# Substitutions in a minibinder against an ArnR1-like winged helix-turn-helix protein

The binder covered a largely helical, hydrophobic surface, edged with charged residues, on an ArnR1-like winged helix-turn-helix domain-containing protein from Candidatus Woesearchaeota. Nothing was tested in an assay, so all structures and effects on binding are model predictions.

Target sequence: MKLTLVQQLMLFSLGQYYEMLNQPLVETPLRLQTSKITFIELLLKAKILSKHERAIYKNLEDLEKKKLIAYENRMIRLTDLGLKELQRIRKEISQFNEIAIQFQRMEKPKRKLQTTLG

Starting binder, 92 residues: SSKKFSKKEMKFLKKFVKEILKIVKEGIKPHEKIVEKDLSDDLKEETLRFAKFFKALAEAFKEFAKKNGFDDLAKELEKAIKKLKKLIKKLQ

Predicted starting complex, target first:
């Protein structure tokens, strides 16, 4: 599934937000116990991903159309598909770090055209 | 809107920004070391995608930190953004 950078950041941020709430990502739906939808207000106030409120709602609408999130009583939850996609994003980030660490310890051959003319 | 967060919500949100900063800093450290080496084109592309993703994340949360008076966190996020900009320049 192809997500824009904005959509990936929204999904990743939602996952991190739920982790801070100690809500296991395998138990859905997640319940936010604030009086309002705190995550949406966090995105709007932080101007995450856009200075325009309409763009934030448009990208959230796209995530809902892709069935990655669902709204329930003004709360956002990850669907099963959304959790799978979030796990894919997290795995990619983890792989970036592991690859970088391995290259720190290894010779990383670069294909160089070496010409030796004596 | 103009809704103000409670003291409990502000404490939680500050902790959340701290976790984002930790994730960004932990990701930058190994990548700063590998870009000093000759990288394959595939590894360059992967590192560039990482740097762009984390720069956008750090920029968003820096603005949130500034607006909510988390000045030390905003300064740390700005330092991370500068490192990520440097990585992007090396990879382009």
């Amino acid at each position: 599934m192809k997500l824009t950078l904005v959509q990936q950041l929204m999904l990743f941020s939602l996952g991190q937000y739920y982790e801070m709430l100690n809500q296991p990502l395998v138990e859905t739906p997640l319940r936010l116990q604030t009086s309002k939808i705190t995550f949406i207000e966090l995105l709007l106030k932080a101007k995450i991903l856009s200075k325009h409120e309409r763009a934030i709602y448009k990208n959230l609408e796209d995530l809902e159309k892709k069935k990655l999130i669902a709204y329930e009583n003004r709360m956002i939850r990850l669907t099963d598909l959304g959790l799978k996609e979030l796990q894919r994003i997290r795995k990619e980030i983890s792989q970036f770090n592991e690859i970088a660490i391995q290259f720190q310890r290894m010779e990383k051959p670069k294909r160089k055209l070496q010409t030796t003319l004596g | 809107s103009s809704k103000k967060f409670s003291k409990k919500e502000m404490k939680f949100l500050k902790k959340f920004v701290k976790e984002i900063l930790k994730i960004v800093k932990e990701g930058i450290k190994p990548h700063e070391k590998i870009v000093e080496k000759d990288l394959s084109d595939d590894l360059k592309e992967e590192t560039l995608r990482f740097a762009k993703f984390f720069k956008a994340l750090a920029e968003a949360f820096k603005e949130f930190a500034k607006k909510n008076g988390f000045d030390d966190l905003a300064k740390e996020l700005e330092k991370a953004i500068k490192k990520l900009k440097k990585l992007i320049k090396k990879l382009q």

The binder's first helix lay across target Gln16, Tyr17 and Met20 and reached Phe96 and Ala100. Its second ran from target Phe103 past Ile93, Leu9 and Phe12 to Leu42 and Ile48. Each variant was made from the running best and compared with it.

## F16M + P30E + F53W + E63I

Binder Phe16 lay against target Gln16, Tyr17, Met20 and Leu42, while Pro30 met target Ala100 and Ile101 and made a backbone hydrogen bond to Gln104. Binder Phe53 sat among target Leu5, Gln8, Leu9, Phe12 and Ile93, and Glu63 grazed target Ala46.

The variant was predicted to bind far worse and had no reliable pose. Tryptophan may have crowded its pocket, but any of the substitutions could have contributed.

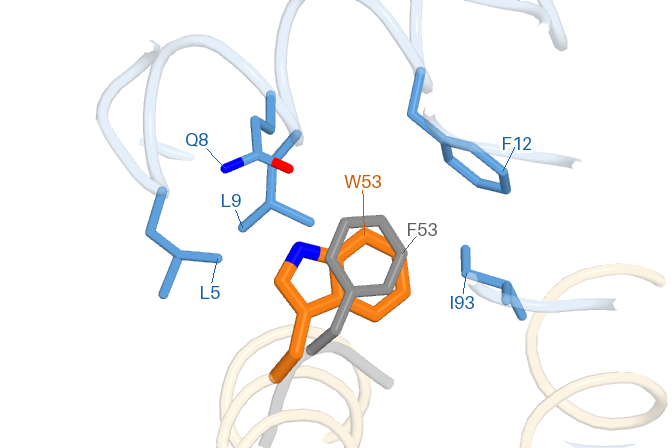
F53W among target Leu5, Gln8, Leu9, Phe12 and Ile93, with the old side chain gray, the new one orange and target residues blue. These views use one predicted model apiece and draw its polar contacts as dashes; the text goes by what most predictions agree on, which may be fewer bonds.

## K37H

Lys37, in a binder loop, only brushed target Phe103. Histidine was predicted to strengthen binding, and this variant became the running best.

His37 rested against Phe103 and hydrogen-bonded to target Glu107, while binder Ala60 gained contact with target Leu49. A ring with polar nitrogens probably suited a site offering both an aromatic face and a carboxylate.

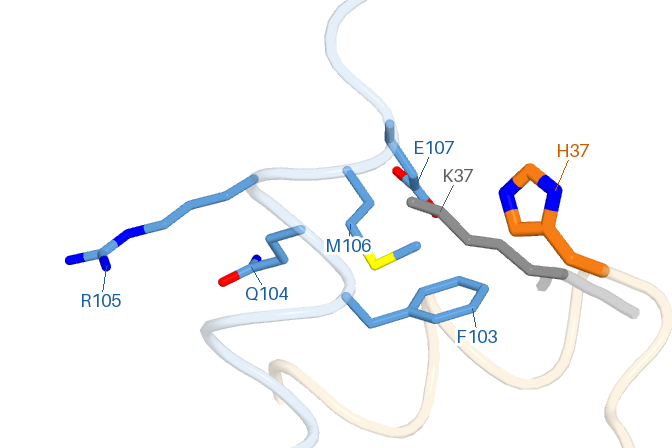
K37H beside target residues Phe103 through Glu107.

## F5L + F16V + I34K

Binder Phe5 touched target Leu42 and Lys45, Phe16 covered target Gln16, Tyr17, Met20 and Phe39, and Ile34 met target Ala100 and Phe103.

Predicted binding was much weaker, and the binder could not be placed with confidence. Removing two rings and putting a charge against a nonpolar patch were plausible causes that could not be separated.

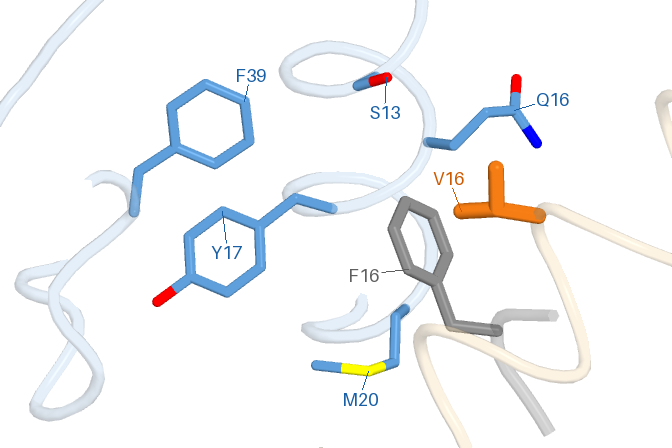
F16V with target Ser13, Gln16, Tyr17, Met20 and Phe39.

## F16H

Here binder Phe16 alone was replaced, at its site against target Gln16, Tyr17, Met20 and Phe39. The variant was expected to be a far weaker binder.

No dependable pose emerged. Histidine is aromatic but smaller and more polar, so the site probably needed the hydrophobic face of a six-membered ring.

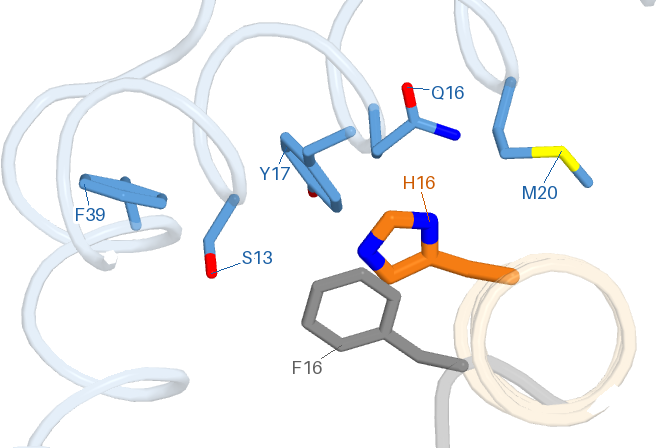
F16H near target Ser13, Gln16, Tyr17, Met20 and Phe39.

## I34V + F61L

Binder Ile34 contacted target Ala100 and Phe103, and binder Phe61 leaned on target Ile48. The pair was predicted to weaken binding greatly, leaving the pose uncertain.

Both replacements were hydrophobic but smaller. They may have left gaps at the interface or between the binder's helices, though neither was tested alone.

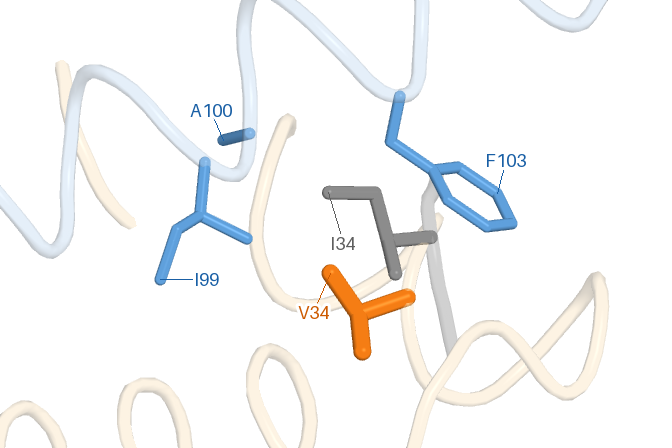
I34V with target Ile99, Ala100 and Phe103, the variant laid onto the earlier design's pose.

## F12E + I20Y + F50L + N68Q

Binder Phe12 lay on target Tyr17, Met20 and Leu21, Ile20 on target Gln16, and Phe50 on target Phe96. Binder Asn68 had no consistent partner.

This variant was far inferior by the score and lacked a credible pose. Glutamate against a hydrophobic patch was a likely liability, but the other changes could have mattered too.

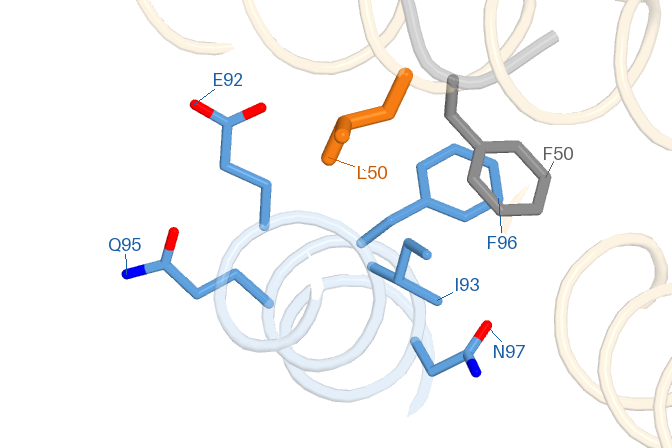
F50L with target Glu92, Ile93, Gln95, Phe96 and Asn97.

## L13K

Binder Leu13, in the first helix, sat against target Leu42. With lysine there, the design was predicted to bind worse.

Lys13 only grazed target Glu41, without a salt bridge. Binder Pro30 picked up target Ile101, but binder Phe53 lost target Gln8 and binder Ala60 lost target Leu49. The nearby opposite charge apparently did not repay the lost leucine pairing.

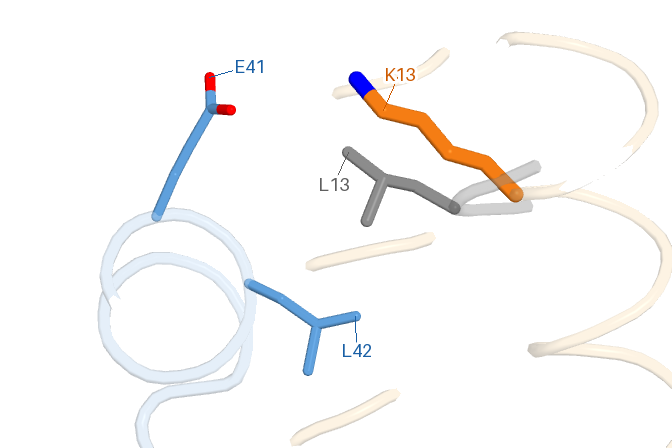
L13K beside target Glu41 and Leu42.

## F53L

Binder Phe53, in the second helix, occupied the pocket of target Leu5, Gln8, Leu9, Phe12 and Ile93. Leucine made predicted binding far weaker, with no trustworthy pose.

This single change marked Phe53 as a likely anchor, whose flat ring probably spanned the pocket as leucine could not.

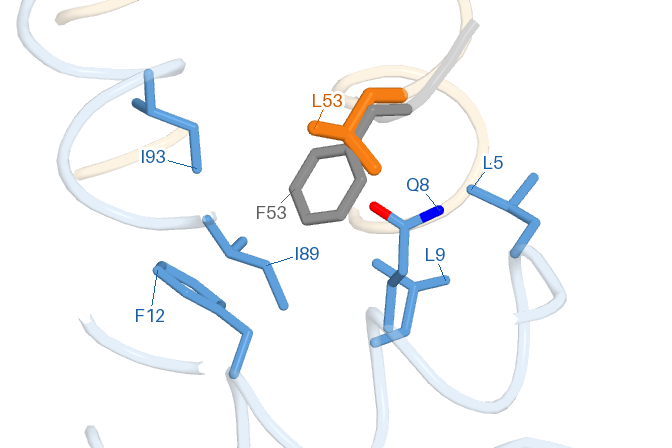
F53L among target Leu5, Gln8, Leu9, Phe12, Ile89 and Ile93.

## L13F

Binder Leu13, the partner of target Leu42, was exchanged for an aromatic residue. The result was expected to be a much weaker binder and could not be placed reliably.

Taken with L13K, this suggested a need for a nonpolar side chain of modest size, with little room for a ring.

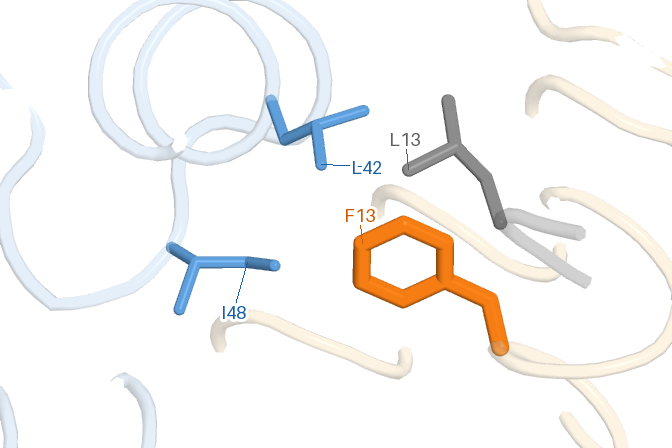
L13F near target Leu42 and Ile48.

## F54L

Binder Phe54 touched only Ile93 on the target. The leucine variant was predicted to bind far worse, and its pose was unresolved.

That contact hardly explained so large a loss. The ring may also have supported the binder's core or its neighbor Phe53.

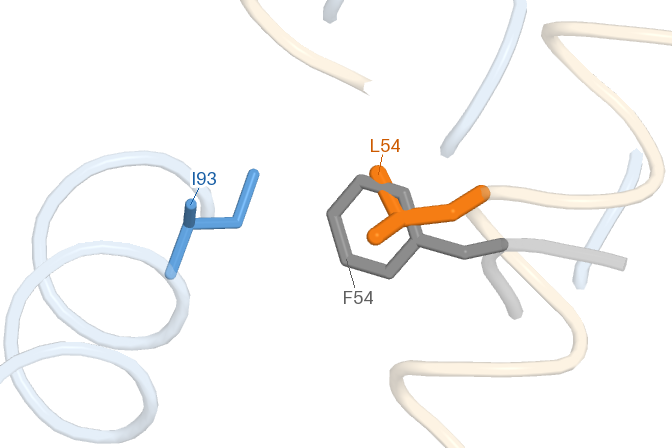
F54L next to target Ile93.

## F5Y + K15R + K33I

Binder Phe5 met target Leu42 and Lys45, Lys15 lay along target Met20, and Lys33 skimmed target Gln104 and Glu107. Predicted binding was stronger, and all three substitutions were carried forward.

Tyr5 only brushed target Glu41 and Lys45, Arg15 kept Met20, and Ile33 settled against target Ala100 and Gln104. Binder Pro30 and Leu43 gained target Phe96 and Ile99 respectively, while binder Ala60 lost target Leu49. Better nonpolar coverage around Ala100 may have helped, but Ile33's share was not isolated.

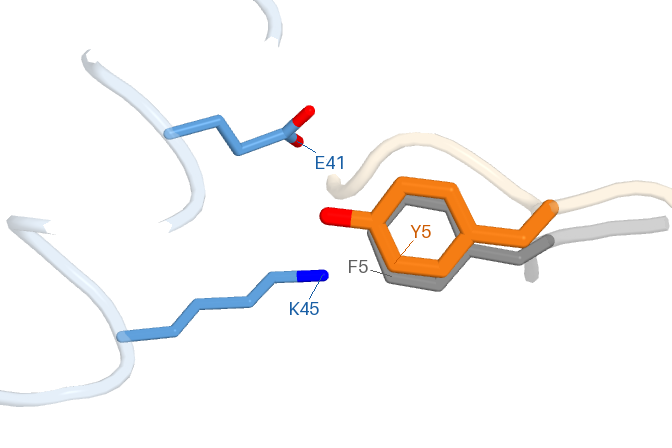
F5Y with target Glu41 and Lys45, the old binder laid onto the new pose.

## L13F + R15Q + E26L

Binder Leu13 now touched target Leu42 only lightly, Arg15 rested on target Met20, and Glu26 had no lasting contact. The combination was far inferior by the score and gave no convincing pose.

L13F had caused a similar loss alone, so it may have been sufficient here.

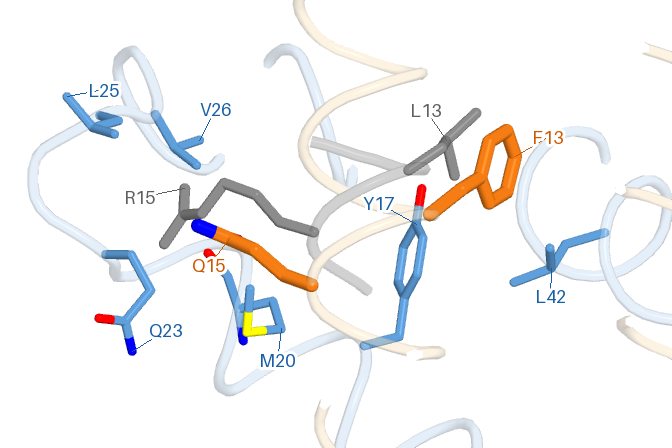
L13F and R15Q with target Tyr17, Met20, Gln23, Leu25, Val26 and Leu42, the variant laid onto the earlier design's pose.

## R15A + F50M + F64H

Binder Arg15 contacted target Met20, Phe50 covered target Glu92, Ile93 and Phe96, and Phe64 met target Leu42, Lys45 and Ala46. Together the substitutions were predicted to weaken binding sharply.

Met50 kept the same partners, but Ala15 scarcely reached Met20 and His64 retained only Leu42. Binder Leu43 also lost target Ile99. Thinner coverage at several sites probably added up.

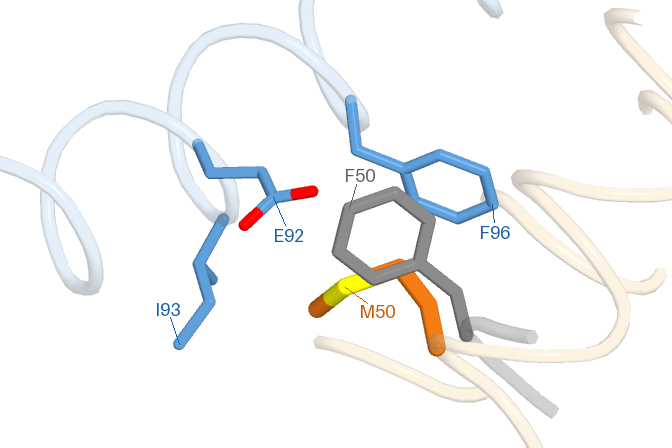
F50M against target Glu92, Ile93 and Phe96.

## F16Y + E46L + A56G + K67T

Binder Phe16 lay against target Gln16, Tyr17, Met20 and Leu42, and Glu46 had no stable partner. Binder Ala56 grazed target Leu9, and Lys67 grazed target Lys45 and Lys47. The variant was predicted to bind better and became the running best.

Tyr16 stayed against Gln16 and Tyr17 and hydrogen-bonded to the backbone of target Ser13. Unlike histidine, it preserved the six-membered ring. Leu46 reached target Phe96, and binder Ile34 gained target Ile99. Gly56 still grazed Leu9, while Thr67 made no consistent contact but removed a positive charge near two lysines. The hydrogen bond, added packing and reduced repulsion could each have helped.

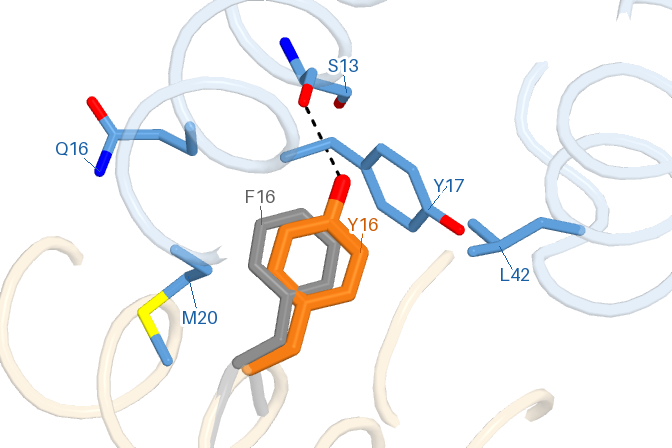
F16Y with target Ser13, Gln16, Tyr17, Met20 and Leu42.

## H31N

Binder His31, in the first helix, leaned on target Phe96. Asparagine was expected to make a far weaker binder, and no reliable pose was found.

The small amide probably could not replace the contact between the two rings.

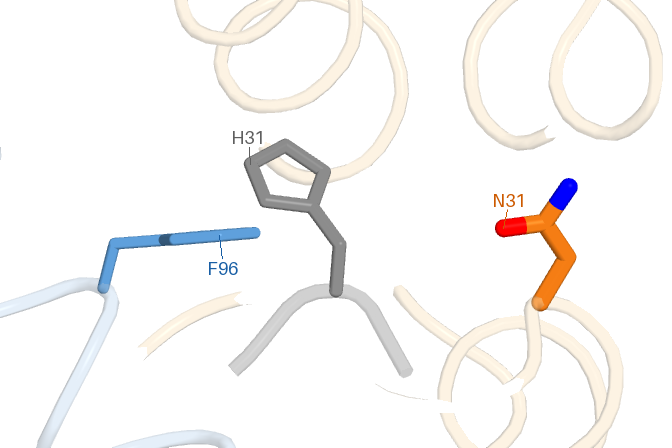
H31N beside target Phe96, the variant laid onto the earlier design's pose.

## F50H + N68F

Binder Phe50 covered target Glu92, Ile93 and Phe96, whereas Asn68 had no regular partner. The pair was predicted to strengthen binding, and both were kept.

His50 held the same contacts, and Phe68 reached target Leu42 and Lys45. Binder Tyr5, Leu13 and Phe53 gained packing with target Lys45, Leu42 and Ile89 respectively, although binder Ile34 lost target Ile99 and Phe103. Phe68 may have extended the hydrophobic interface, while histidine may have suited a site between an acid and a ring. Neither was tested separately.

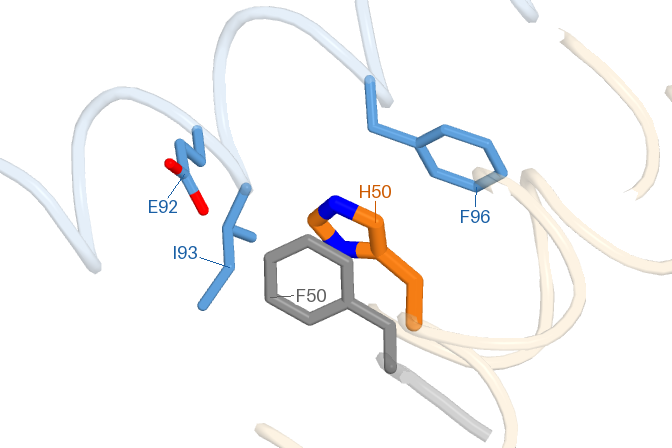
F50H against target Glu92, Ile93 and Phe96.

## K8A + I20M

Binder Lys8 made no persistent contact, and Ile20 touched target Gln16. Predicted binding was about the same, so the running best stayed.

Ala8 also lacked a partner, while Met20 of the binder reached target Phe12 and Ser13 as well as Gln16. Methionine's flexibility may have offset its wider reach.

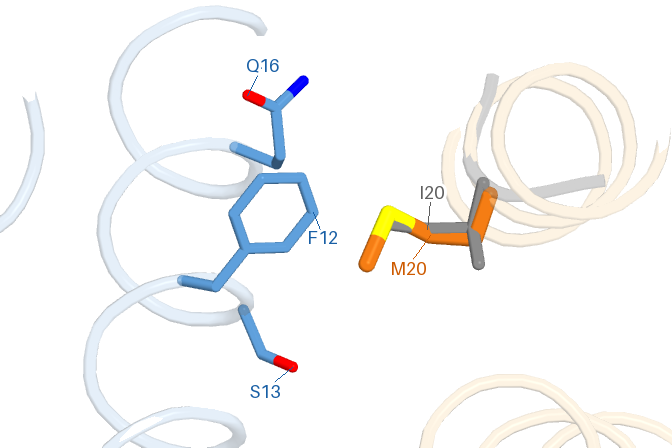
I20M with target Phe12, Ser13 and Gln16.

## I34L

Binder Ile34 sat against target Phe96 and Ala100. The leucine variant was roughly level by the score and was not adopted.

Leu34 kept both partners and added target Phe103. The site appeared to accept either of these equally sized hydrophobic side chains.

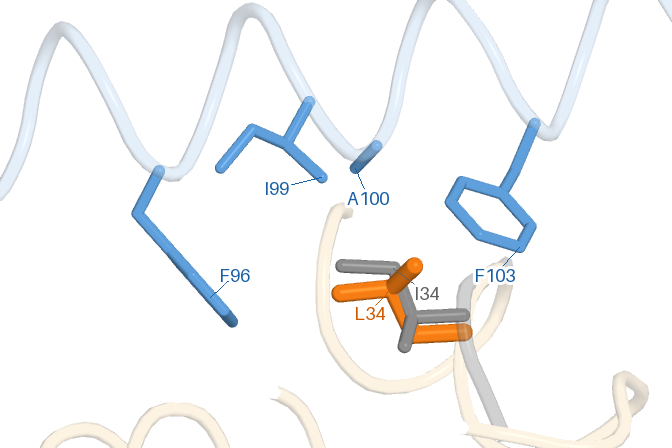
I34L with target Phe96, Ile99, Ala100 and Phe103.

## F54Y + F64L

Binder Phe54 contacted target Ile93, and Phe64 covered target Leu42, Ala46 and Ile48. The variant was predicted to bind about as well as the running best, which was retained.

Tyr54 only skimmed Ile93, and Leu64 kept Ala46 and Ile48. Binder Glu9 gained a hydrogen bond to the backbone of target Lys36 and Tyr16 gained target Leu42, while Phe68 lost target Lys45. Tyrosine probably preserved the ring's role that F54L had disrupted.

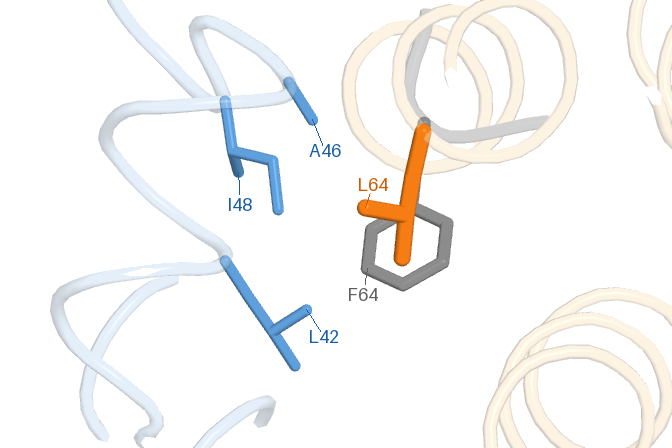
F64L with target Leu42, Ala46 and Ile48.

## The final design and what the target favored

The best design overall was the one reached with F50H + N68F. It carried F5Y + K15R + F16Y + K33I + K37H + E46L + F50H + A56G + K67T + N68F, had a confidently modelled interface, and was predicted to bind far better than the start.

Final sequence: SSKKYSKKEMKFLKRYVKEILKIVKEGIKPHEIIVEHDLSDDLKELTLRHAKFFKGLAEAFKEFAKTFGFDDLAKELEKAIKKLKKLIKKLQ

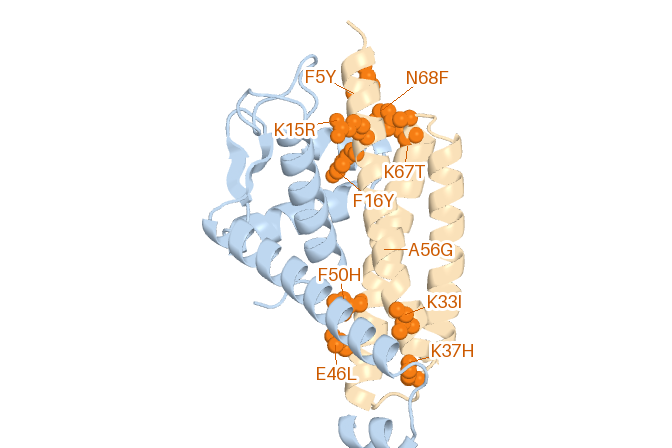
The whole final complex, with the target pale blue, the binder pale orange and side chains that differ from the start as orange spheres.

The predictions favored aromatic anchors on the binder: Phe53 in the pocket around target Leu9, Phe12 and Ile93, a six-membered ring at position 54 beside it, and phenylalanine or tyrosine at position 16 against target Gln16 and Tyr17. Binder Phe12 covered the neighboring target Met20 and Leu21 in the final design, though it was never changed alone.

Along the target helix bearing Phe96, Ala100 and Phe103, they favored binder His31 and His37, with isoleucine or leucine at position 34. Around target Leu42, they favored binder Leu13 and accepted phenylalanine or leucine at position 64. Binder Ile33, Leu46, His50 and Phe68 were supported only as parts of combinations.

The clearest changes to avoid in the binder were leucine at 53 or 54, histidine at 16, asparagine at 31, and lysine or phenylalanine at 13. Overall, the predictions favored keeping closely fitted rings and extending nonpolar coverage around them, with polar groups placed where the target offered a partner.